The starting design is a 122-residue nanobody that sits across the strands and adjoining loops of its target, a DUF2917 domain-containing protein from Pseudorhodoferax. All structures, and every gain or loss of binding, are computed rather than measured.

Target: MDALTEYELPLRGLLRLPPGSRVACDSGSLWITEDDQMLDTVLEPGEQFAPVARGALLVYALSPARLHRLQ

Starting design: DVQLVESGGGLVQPGGSLRLSCAASGFISSIDAMGWFRQAPGKEREFIGAINWSNGKSWYAYSEKGRFTISRDNSKNTLYLQMNSLRPEDTAVYYCAARRKGRSHILGMAYWGQGTLVTVSS

Numbering runs sequentially along each chain, not by an antibody scheme. The binder's Phe47, Trp59, His105 and Ile106 gather around target Trp31. Salt bridges join binder Arg99 to target Asp40 and binder Glu46 to target Arg12, while binder Tyr62 pairs its backbone with that of target Leu62. This nanobody is the initial reference, the best design so far, from which each new design is made.

The first design is Ser54Asn/Ser104Asp. Ser54, in CDR2, grazes target Met38, and Ser104, in CDR3, hydrogen-bonds to target Asp35 and rests on Leu58. Due to these substitutions, the predicted interaction is undermined. The binder cannot be placed reliably. A carboxylate beside target Asp35 may be repelled, although neither substitution is tested alone.

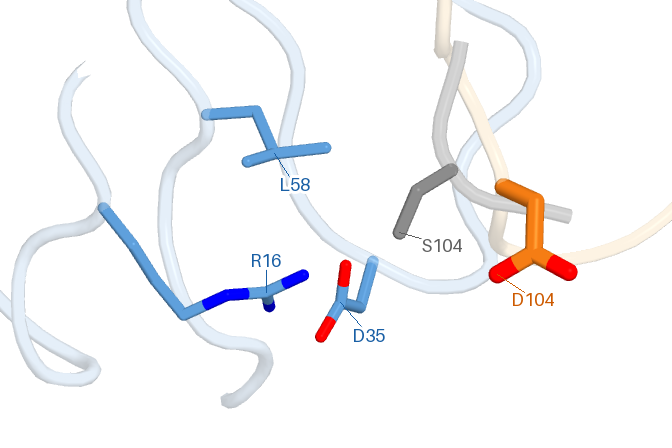
Ser104Asp is overlaid on the reference pose, with the old side chain gray, the new one orange, and target Arg16, Asp35 and Leu58 blue. In every panel, a dashed line is a polar contact in that particular model; the description keeps to bonds found in a majority of the models.

Ile106His changes a CDR3 residue that lies against target Trp31 and Tyr60. Incorporating it is predicted to reduce affinity. No dependable pose emerges, perhaps because a polar imidazole suits these aromatic rings less well than a branched hydrocarbon.

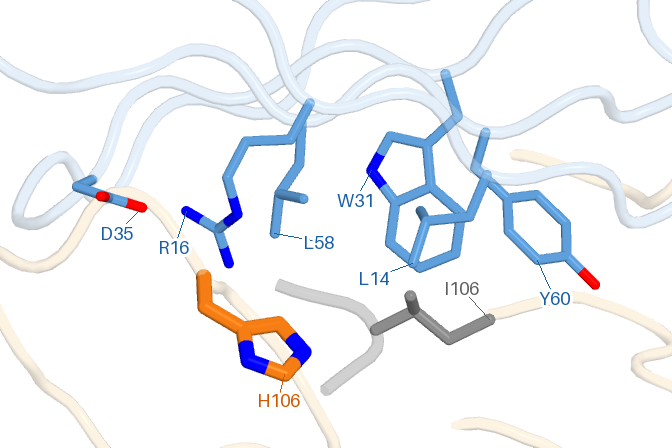
Ile106His is laid onto the reference pose near target Leu14, Trp31, Leu58 and Tyr60.

His105Ser alters the neighboring residue, which touches target Trp31 and Thr33. With this substitution, the binder is expected to bind less tightly. Its placement is uncertain, but serine is probably too small to cover the same surface.

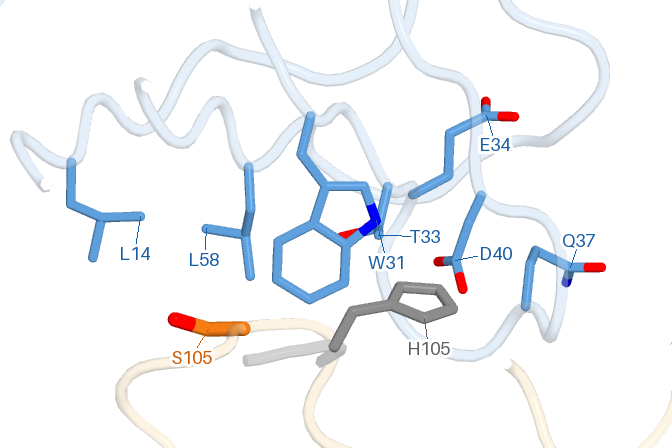
His105Ser is shown with target residues including Trp31, Thr33 and Asp40.

Ile106Thr returns to the isoleucine against target Trp31 and Tyr60. It yields a binder predicted to grip the target far less firmly than the reference. The new contacts cannot be assigned. Threonine keeps the branching but is shorter and polar, which suggests that nonpolar bulk matters here.

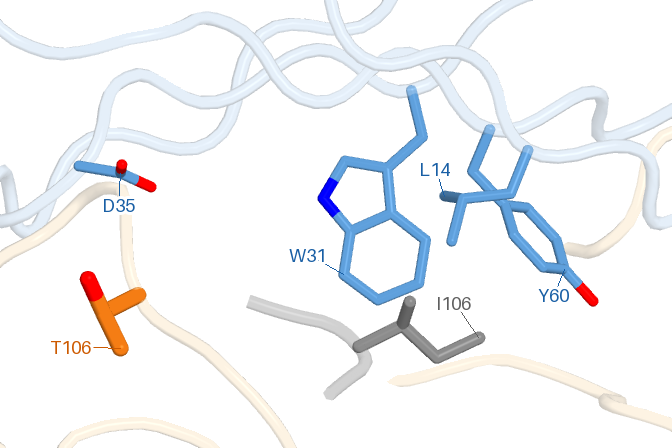
Ile106Thr is superimposed on the reference pose beside target Leu14, Trp31 and Tyr60.

Ile28Thr/Asp32Trp changes CDR1, where Ile28 has no lasting target contact and Asp32 leans on target Met38. Due to this pair, the modelled interaction is reinforced, and the design becomes the reference. Thr28 stays out of contact, while Trp32 lies on the methionine in a shifted pose. Binder Arg103 gains a salt bridge to target Asp36, and binder Glu46 and Ile106 gain packing against target Arg12 and Thr33, respectively. Binder Asn52 and Ser104 lose their hydrogen bonds. An indole plausibly suits methionine better than a carboxylate does, though Thr28 may also contribute.

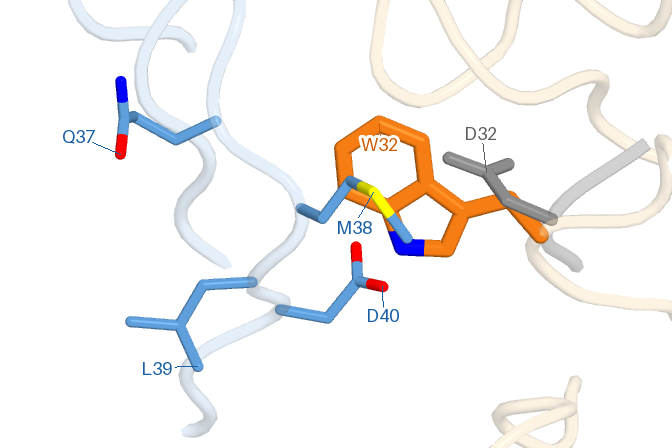
Asp32Trp is shown with target Gln37, Met38, Leu39 and Asp40.

Arg99Gln replaces the CDR3 arginine that pairs with target Asp40. Incorporating it is expected to reduce affinity sharply. The binder finds no convincing position. Glutamine can donate hydrogen bonds but is shorter and uncharged, so loss of the salt bridge is a likely cause.

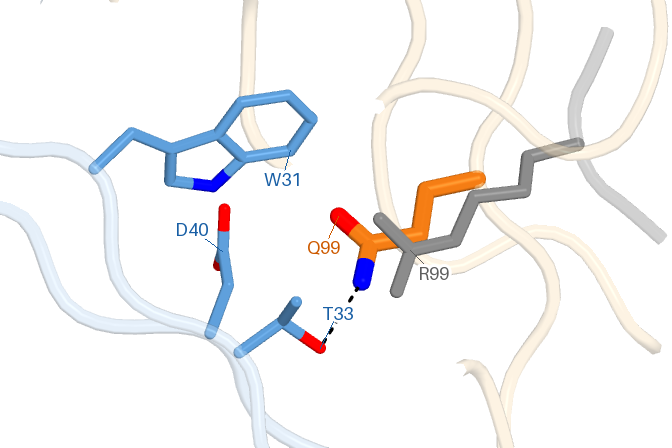
Arg99Gln is shown with target Trp31, Thr33 and Asp40.

Arg99His puts a ring in place of the same partner of target Asp40. With it, the binder is expected to bind far less tightly. The pose is again unresolved. Histidine, mostly neutral at physiological pH, probably supplies neither the charge nor the reach of arginine.

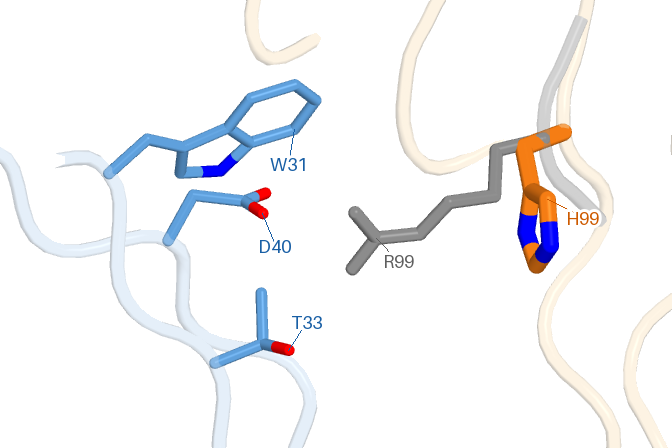
Arg99His is overlaid on the reference pose near target Trp31, Thr33 and Asp40.

Arg99Tyr/Ile106Ser changes both that arginine and the isoleucine, which now touches target Trp31, Thr33, Leu58, Val59 and Tyr60. The resulting binder is predicted to grip much less firmly than the reference. It cannot be docked with confidence, and lost charge, lost nonpolar surface or both could be responsible.

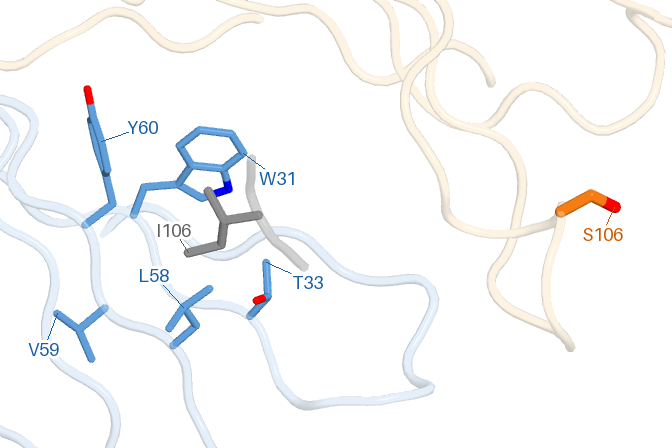
Ile106Ser is laid onto the reference pose among target Trp31, Thr33, Leu58, Val59 and Tyr60.

Ser54Ile/Arg100Ser changes a CDR2 and a CDR3 residue, neither in steady contact with the target. Due to these substitutions, the computed interaction is greatly reinforced, and both are carried forward. The pose shifts, and Ile54 settles against target Met38 while Ser100 remains free. Binder Trp32 reaches target Asp36, binder Phe47 gains a backbone hydrogen bond with target Tyr60, and binder Asn52 regains its bond to the target Met38 backbone. In exchange, binder Lys101, Arg103 and Ile106 release target Met38, Asp36 and Trp31, respectively. Better burial of the methionine is a plausible explanation, but removing Arg100 may matter too.

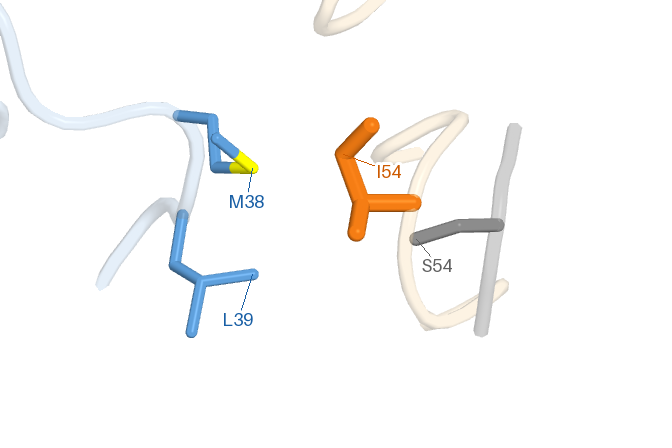
Ser54Ile is shown with target Met38 and Leu39.

Trp32Asn/Ser100Glu replaces the tryptophan spanning target Asp36, Gln37 and Met38, along with the noncontacting serine. Incorporating the pair is predicted to reduce affinity greatly. Asn32 only brushes target Met38, and Glu100 finds no steady partner. Binder Phe47 loses its bond to target Tyr60, and binder Arg99 loses contact with target Thr33 and the Gln37 backbone. The indole's broad surface is probably missed, and a new negative charge may be unwelcome near this acidic loop.

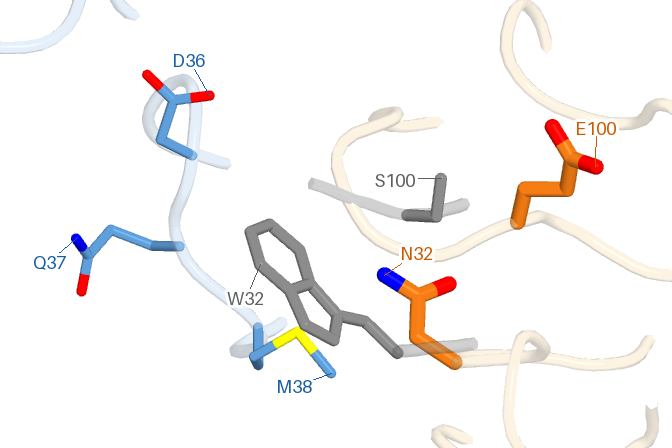
Trp32Asn/Ser100Glu is shown with target Asp36, Gln37 and Met38.

Trp32Asn/Leu107Phe combines the same CDR1 substitution with one in CDR3, where Leu107 grazes target Leu58. With both, the binder is expected to bind much less tightly. Phe107 meets target Trp31 and Tyr60 in a shifted pose, but Asn32 scarcely reaches target Met38. Binder Asn52 and Ile54 lose their hold on that methionine, and Phe47 again loses its backbone bond. Both designs containing Asn32 fare poorly, which points to the tryptophan without isolating it.

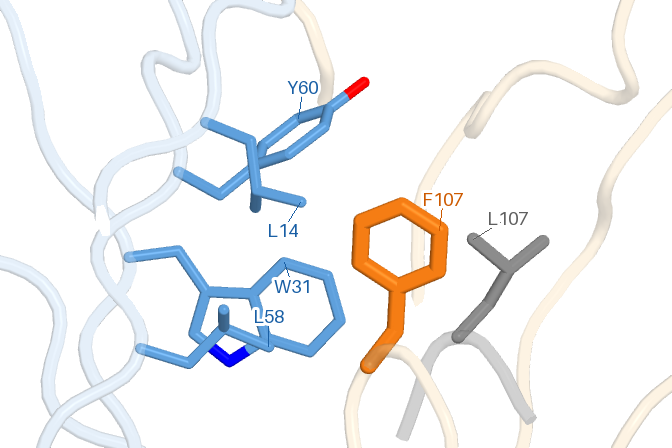
Leu107Phe is shown near target Leu14, Trp31, Leu58 and Tyr60, with the old binder laid onto the new pose.

Trp59Ser changes a CDR2 residue that contacts target Trp31, Asp40, Val42 and Leu62. It yields a binder predicted to hold the target far less firmly than the reference. No trustworthy pose remains, presumably because serine cannot fill the space left by the indole.

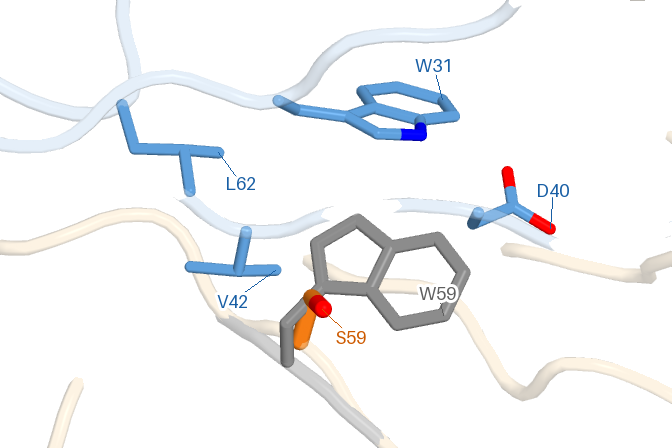
Trp59Ser is superimposed on the reference pose beside target Trp31, Asp40, Val42 and Leu62.

Arg99Val/Gly108Phe alters two CDR3 positions. Besides pairing with target Asp40, Arg99 now rests on target Thr33 and hydrogen-bonds to the target backbone at Gln37, Met38 and Leu39. Gly108 lightly touches target Leu58. Due to these substitutions, the predicted interaction is severely undermined. The binding geometry is unclear, but valine's side chain cannot make those polar bonds, and phenylalanine may also crowd the loop.

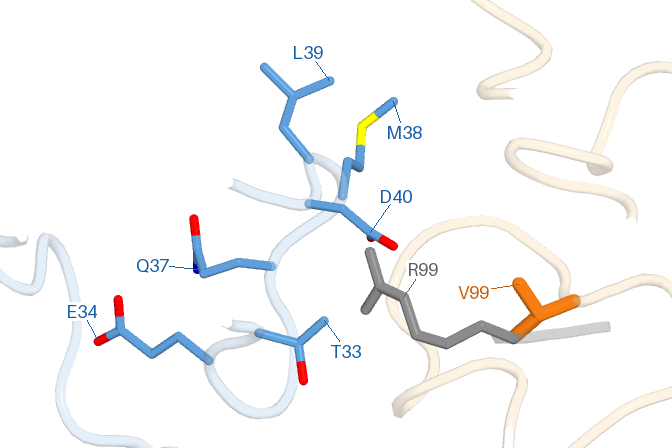
Arg99Val is shown with target Thr33, Glu34 and Gln37 through Asp40.

Asn52Ser shortens a CDR2 residue that hydrogen-bonds to target Asp40 and the Met38 backbone. Incorporating it is predicted to boost affinity, and this design becomes the reference. Ser52 makes no steady contact, but the binder's framework engages target Arg12 through a backbone hydrogen bond from Phe47, a hydrogen bond from Ser63 and a salt bridge from Glu64. The smaller residue may let the framework settle more favorably, though the local contacts do not explain the gain.

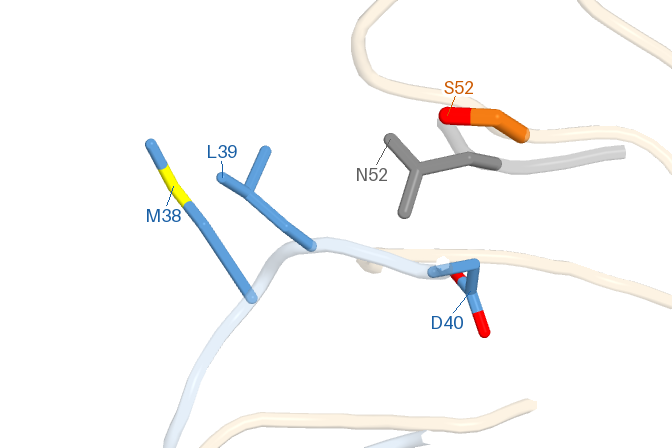
Asn52Ser is shown with target Met38, Leu39 and Asp40.

Arg99Ser/Lys101Arg replaces the arginine bound to the target's Gln37 to Asp40 loop and a CDR3 lysine with no lasting contact. With this pair, the binder is expected to bind far less tightly. Its position is poorly defined. An arginine two residues along apparently cannot stand in for Arg99.

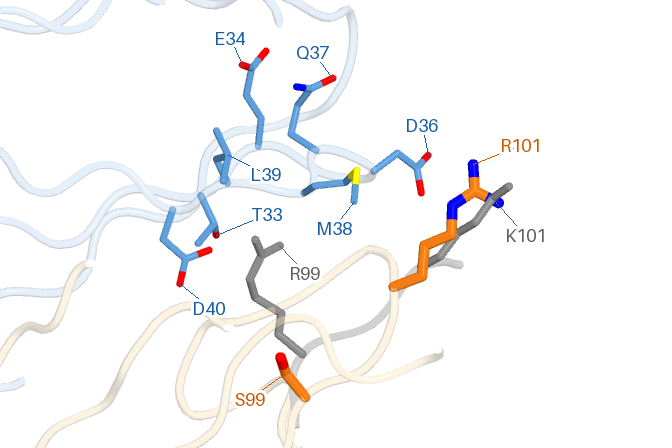
Arg99Ser/Lys101Arg is shown with target Thr33, Glu34 and Asp36 through Asp40.

Arg99Gln/Lys101Arg changes the same loop-binding arginine and free lysine. It yields a binder predicted to grip much less firmly than the reference. No reliable contacts can be read, but the outcome agrees with Arg99Gln alone and suggests that a neutral hydrogen-bond donor is insufficient.

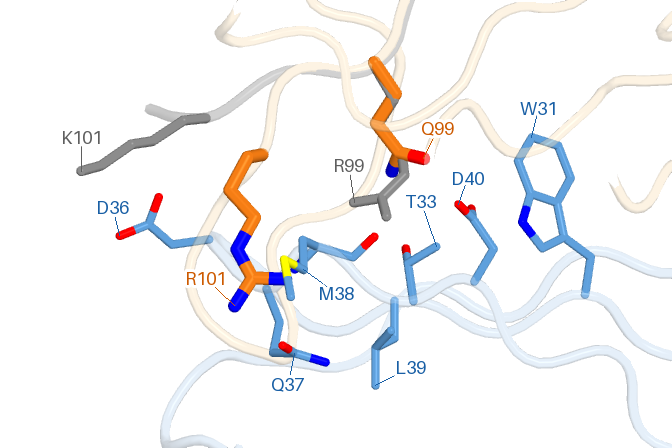
Arg99Gln/Lys101Arg is overlaid on the reference pose near target Trp31, Thr33 and Asp36 through Asp40.

The best design overall is Ile28Thr/Asp32Trp/Asn52Ser/Ser54Ile/Arg100Ser. Its interface is modelled with confidence, and its predicted binding is far better than that of the starting design.

Final design: DVQLVESGGGLVQPGGSLRLSCAASGFTSSIWAMGWFRQAPGKEREFIGAISWINGKSWYAYSEKGRFTISRDNSKNTLYLQMNSLRPEDTAVYYCAARSKGRSHILGMAYWGQGTLVTVSS

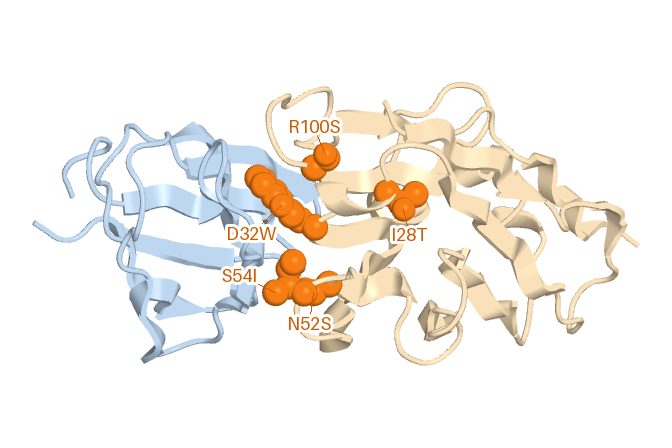
The final complex shows the target in pale blue and the binder in pale orange, with side chains that differ from the start as orange spheres.

The predictions favor a binder that holds the target's Asp36 to Asp40 loop with both charge and nonpolar surface. Binder position 99 calls for arginine, which reaches target Asp40 and the loop backbone together, and every design replacing it fares far worse. Around target Met38, the favored designs carry tryptophan at 32, isoleucine at 54 and a small serine at 52. On the patch around target Trp31 and Leu62, they keep aromatic Trp59 and Phe47, supported by Met109 and the backbone of Tyr62. Binder Glu46, Ser63 and Glu64 supply acidic and polar partners for target Arg12.

The predictions disfavor small polar residues at binder position 59 and, less certainly, at 32. They also disfavor serine at 105 and polar residues at 106 in the earlier poses, although neither position is among the main contacts of the final interface.